# A minibinder against UPF0102 protein EPN18_03510

The binder covers an exposed β-sheet edge and the neighbouring helix of the bacterial UPF0102 protein EPN18_03510. Its second strand pairs with that edge, while its second helix lies over the sheet's face.

Target sequence: MTIDKITLGKRGEDEAEKFLKKLGYKIIERNYRCSFGEVDIIAKDNYTIVFFEVKTRSNDNYGSPKCAVDWRKQKKVMAAGSEYLSRKNLNDTLVRFDVISVEAKSGAMVIEHVKDAFEGEG

Starting binder, 80 residues: QSVASRAAREILRRLLELRKKAEEEGDEEVLTLEVPPPIEDEDGKAKPVDLLVIVPKDMSDEGLMKLKEEIEEQIRRSLQ

All structures and binding effects here are computational predictions, not experimental measurements. Each mutant is built on and compared with the parent, the best design so far. Mutations are always in the binder.

## The paired strand and the helix beside it

V49I+L51M changes two residues that pack on target E112. The mutant is predicted to hold the target about as tightly as the parent, which stays. Both new side chains keep that contact and M51 adds target V110, suggesting that modest hydrophobic swaps fit here.

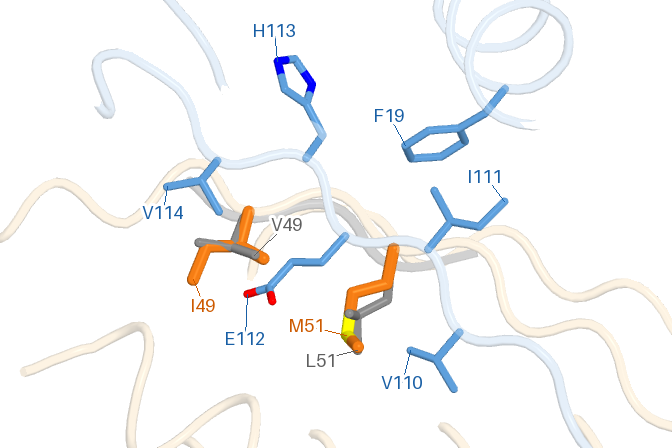
V49I and L51M near target V110 and E112, with old side chains gray, new ones orange and target residues blue. Here and below, any dashes link polar atoms that lie close in one sampled model; some don't hold up in repeat predictions, and the text doesn't count them.

E70Y+Q80F replaces E70, which packs on target K105 and hydrogen-bonds to S106, and Q80, which has no steady contact. Predicted affinity decreases. Y70 reaches target E103 and V110 but gives up S106, while F80 makes no lasting contact. Binder L67, I71 and Q74 each lose an interaction, so the ring may crowd its neighbours.

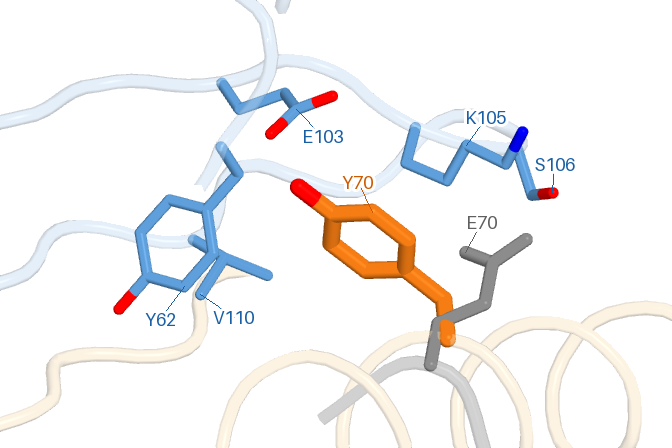
E70Y beside target E103, K105, S106 and V110.

V49Y+L51W puts aromatics at the two positions packing on target E112. This one is expected to bind worse. W51 touches target V110 and hydrogen-bonds to E112, but Y49 leaves the interface and binder S78 loses its bond to E112. The rings may be too bulky.

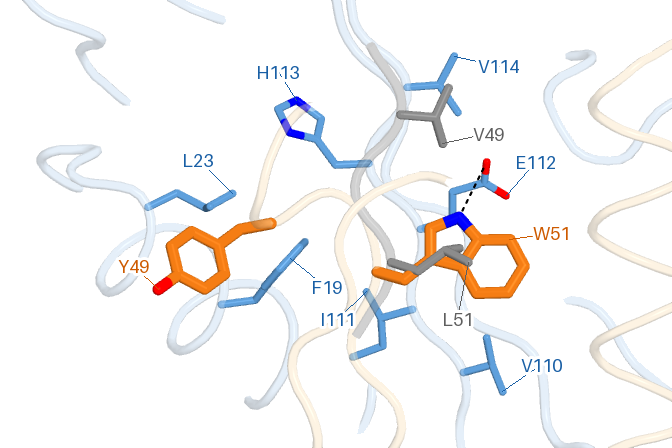
V49Y and L51W near target V110, E112 and V114.

E34Q+P56Y alters E34, which grazes target K22, and P56, which grazes M1, G107 and A108. The modelled grip is far looser than the parent's. No reliable pose emerges, and such faint original contacts do not explain why.

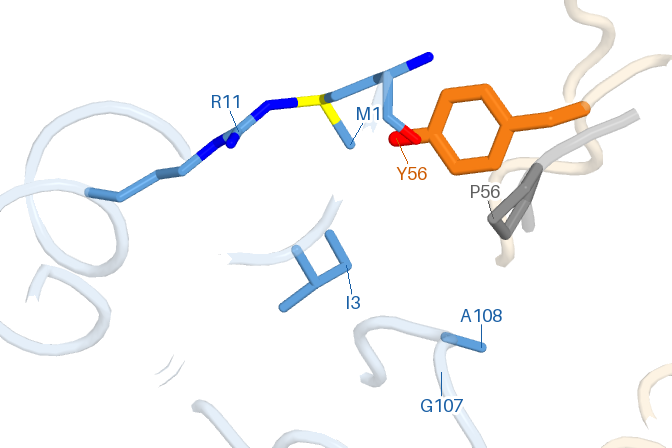
P56Y overlaid on the parent's pose, near target M1, G107 and A108.

D50N+S78A changes D50, backbone-paired with target H113, and S78, hydrogen-bonded to E112. Computed affinity increases, and this mutant becomes the parent. N50 keeps the pairing, A78 only brushes E112, and binder R77 no longer sits close to the like-charged target K105. Easing that repulsion or removing the charge at 50 could account for the gain.

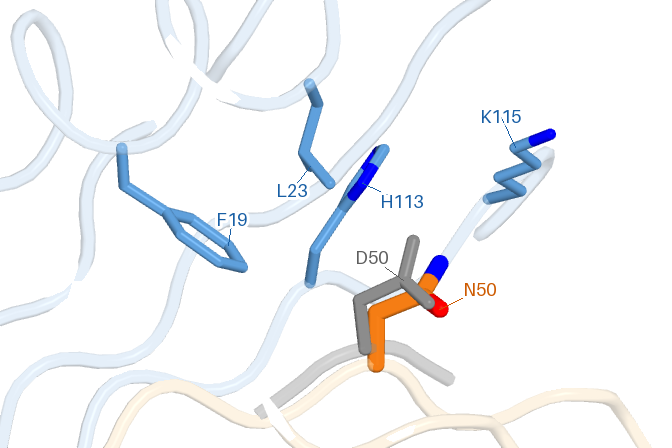
D50N beside target F19, L23 and H113.

N50H+L67M replaces the new asparagine, paired with target H113, and L67, which packs on K105 and A108. The prediction is much worse binding. H50 keeps the pairing and binder V55 gains target A108, but M67 loses K105. Leucine's branched shape may fit better, though histidine could also be responsible.

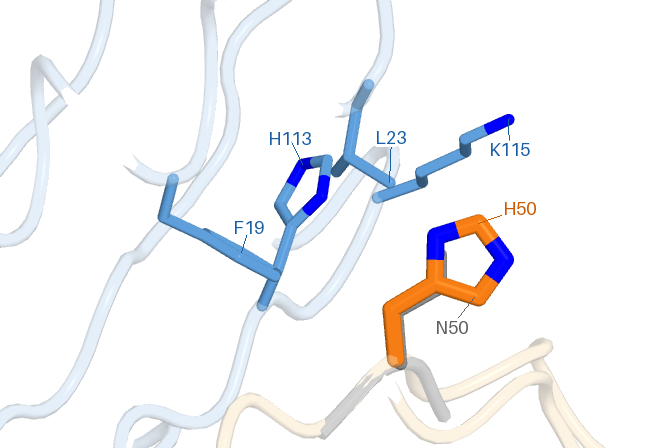
N50H beside target F19, L23 and H113.

## Charged partners and the hydrophobic patch

V30E+A78R changes V30, now resting on target I3, and A78, which skims E112. The binder is predicted to hold on more tightly, making this the new parent. E30 forms a salt bridge with target R11, and R78 forms one with E112. Binder E34 and N50 also settle onto target F19, with E34 bridging to K22. Complementary charges probably help, though the two mutations cannot be separated.

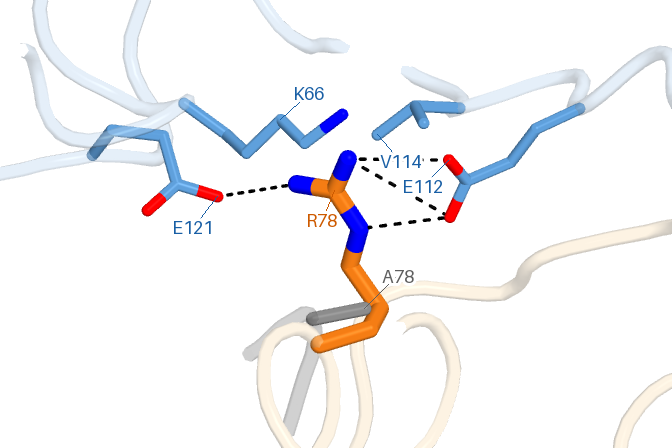
A78R near target K66, E112 and E121.

N50L+Q74V removes two amides: N50 lies on target F19 and L23 and pairs with H113, while Q74 hydrogen-bonds to K105 and E112. Predicted affinity drops sharply. L50 retains the same contacts, whereas V74 packs on both charged residues without bonding to them. Those lost hydrogen bonds are a plausible cause.

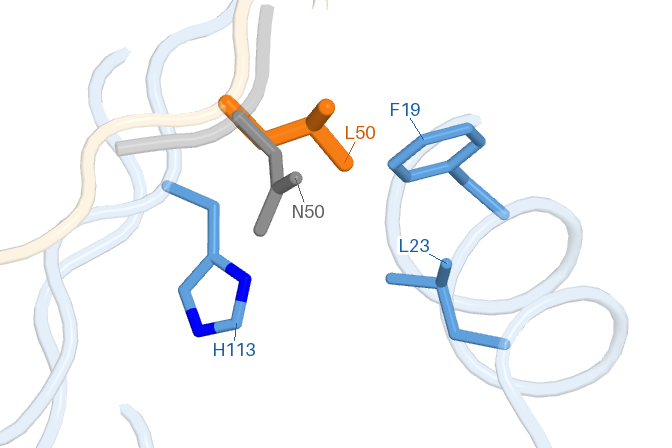
N50L beside target F19, L23 and H113.

E30M+K47R replaces the partner of target R11 and a lysine that packs on V114. Modelled binding is far worse. R47 adds a hydrogen bond to the target's D116 backbone, but M30 has no steady contact. Binder N50 also loses target L23, and binder E70 loses the S106 backbone. The missing salt bridge may outweigh the added bond.

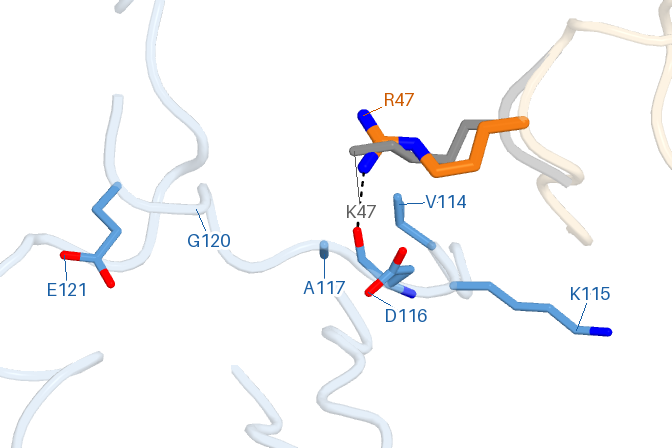
K47R near target V114, K115 and D116.

## The turn and the strand leading from it

V53M+L67Y enlarges V53, barely in contact with target M109 and V110, and L67, seated on K105 and A108. The expected hold is much looser than the parent's. The mutant has no dependable pose, so contacts give no explanation, although space beside the target's turn may be limited.

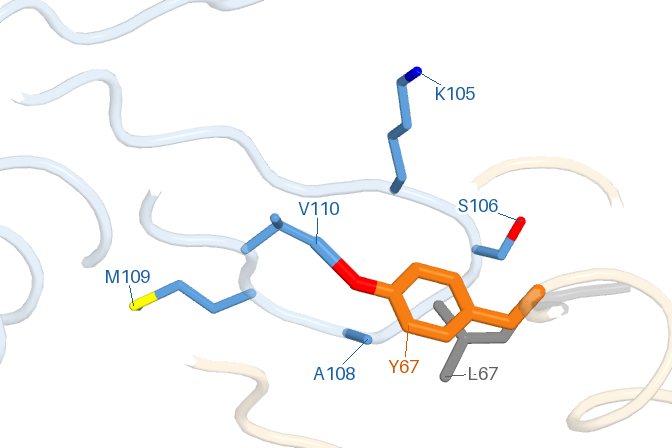
L67Y near target K105, S106 and A108.

E30N+I54N changes the glutamate bridging to target R11 and the isoleucine that packs on E15 and M109. Computed affinity falls steeply. N30 merely grazes target M1, N54 keeps its packing and backbone bond with M109 but loses E15, and binder E34 leaves F19. Lost charge and lost hydrophobic bulk may both contribute.

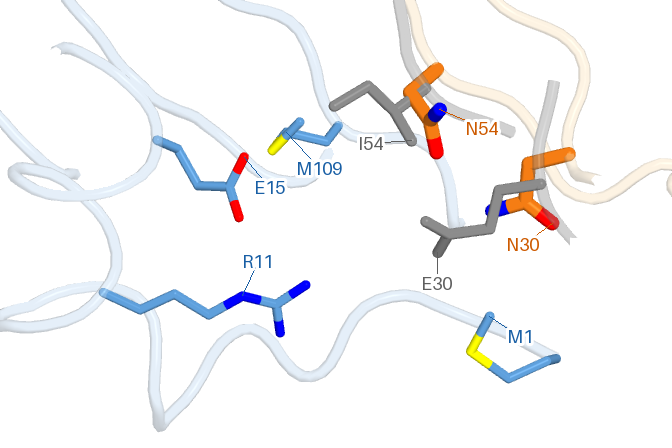
E30N and I54N near target R11, E15 and M109.

V55F+R78H replaces V55, packed on target A108, and R78, bridged to E112. This mutant is predicted to bind about the same, and the parent stays. F55 and H78 only brush target A108 and V114 respectively, while binder V49 gains V114. The salt bridge at 78 therefore looks dispensable, unless other changes offset its loss.

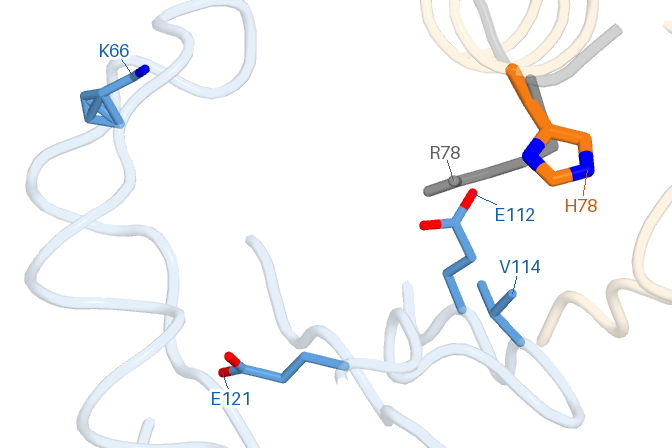
R78H near target E112 and V114.

I54R+L67H puts polar side chains in place of I54, on target E15 and M109, and L67, on K105 and A108. The binder is modelled to grip far more loosely. No trustworthy pose is found. The result fits a need for aliphatic packing at one or both sites.

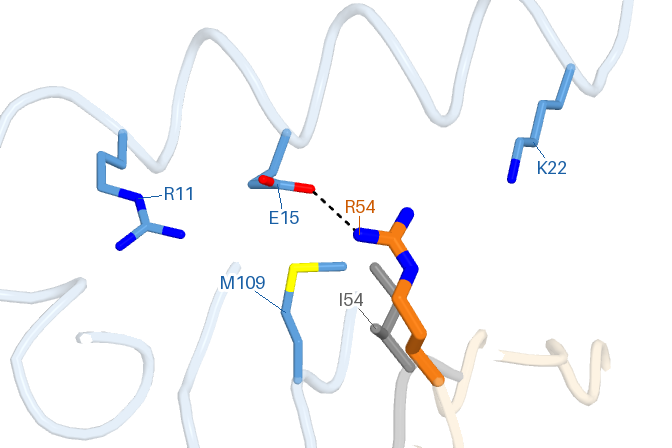
I54R near target R11, E15 and M109.

## The polar rim and the loop before the paired strand

E30P+R78D changes the residues that bridge to target R11 and E112. Predicted affinity decreases. P30 packs on target M1 instead, binder E34 loses F19, and D78 brings its negative charge close to E112. Repulsion probably compounds the loss of the R11 bridge.

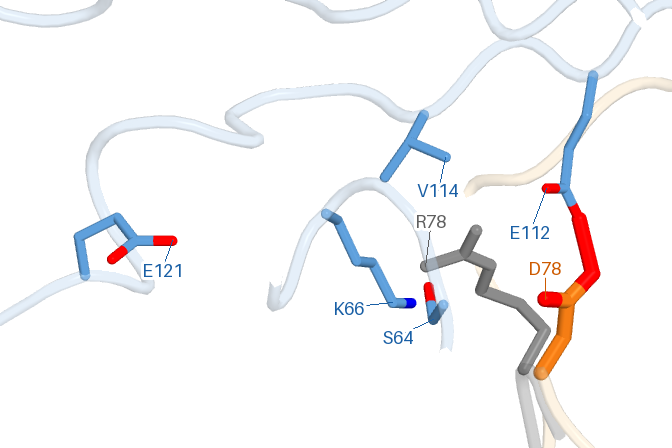
R78D near target K66 and E112.

E30G+E70D shortens the partner of target R11 along with E70, which packs on K105 and bonds to both backbone and side chain of S106. Binding is expected to be much worse. G30 has no steady contact, and D70 retains only the S106 side-chain bond. Glutamate's reach likely matters at one or both positions.

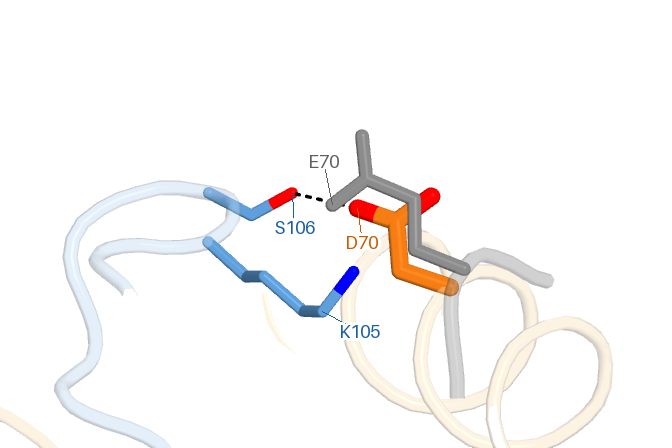
E70D beside target K105 and S106.

V49H+Q74Y introduces rings at V49, packed on target E112, and Q74, hydrogen-bonded to K105 and E112. The predicted hold is far looser than the parent's. Both new residues hydrogen-bond to E112, but the bond to K105 disappears and binder N50 leaves target L23. As with valine at 74, losing the K105 bond may be costly.

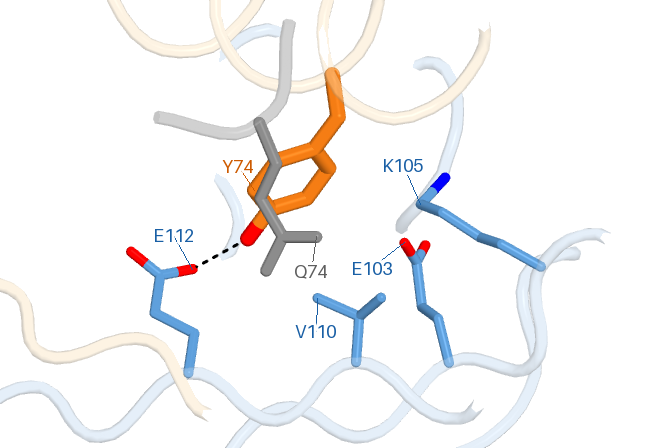
Q74Y near target E103, K105 and E112.

P36S+V49I changes a loop proline with no steady target contact and the valine on target E112. Computed affinity increases, and the mutant becomes the parent. I49 still packs on E112 and S36 stays off the target, so the contacts do not explain the gain. V49I made no clear difference alongside L51M, leaving an effect of S36 on the loop as one possibility.

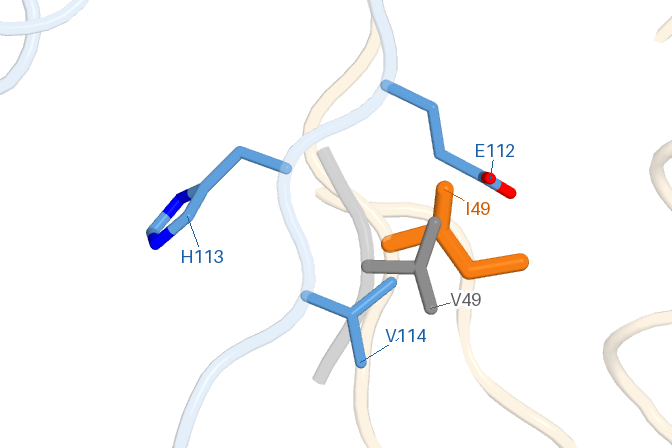
V49I beside target E112, H113 and V114.

## The interface as a whole

The best design carries V30E+P36S+V49I+D50N+S78R. It has a confidently modelled interface and is predicted to bind far better than the starting binder.

Final binder: QSVASRAAREILRRLLELRKKAEEEGDEEELTLEVSPPIEDEDGKAKPINLLVIVPKDMSDEGLMKLKEEIEEQIRRRLQ

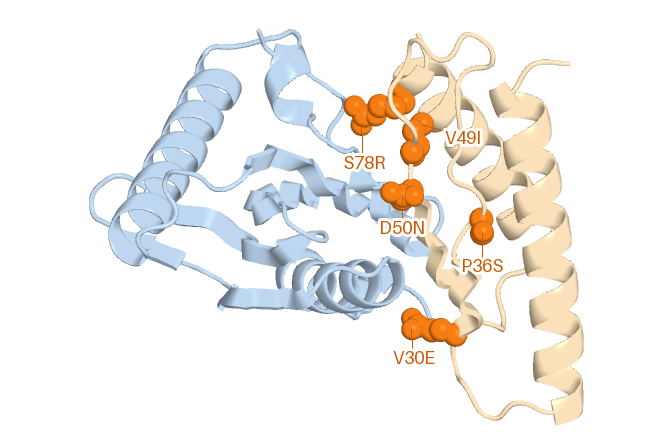
The final complex, with the target pale blue, the binder pale orange and side chains that differ from the start as orange spheres.

The predictions favor a strand whose backbone at binder positions 50, 52 and 54 pairs with target H113, I111 and M109. They favor asparagine at 50 and aliphatic side chains at 49, 51, 52, 54, 67 and 71, with L52 on target F19 and L67 on K105 and A108.

Around this core, they favor long polar side chains: E30 for target R11, E70 for S106 and Q74 for K105. Arginine at 78 complements target E112, though a histidine-containing mutant fares similarly.

Changes to avoid are rings at 49, 67, 70 or 74, polar residues at 54, an acid at 78 and loss of the glutamate at 30. Because every mutant carries two mutations, these preferences are inferred from patterns and are not isolated effects.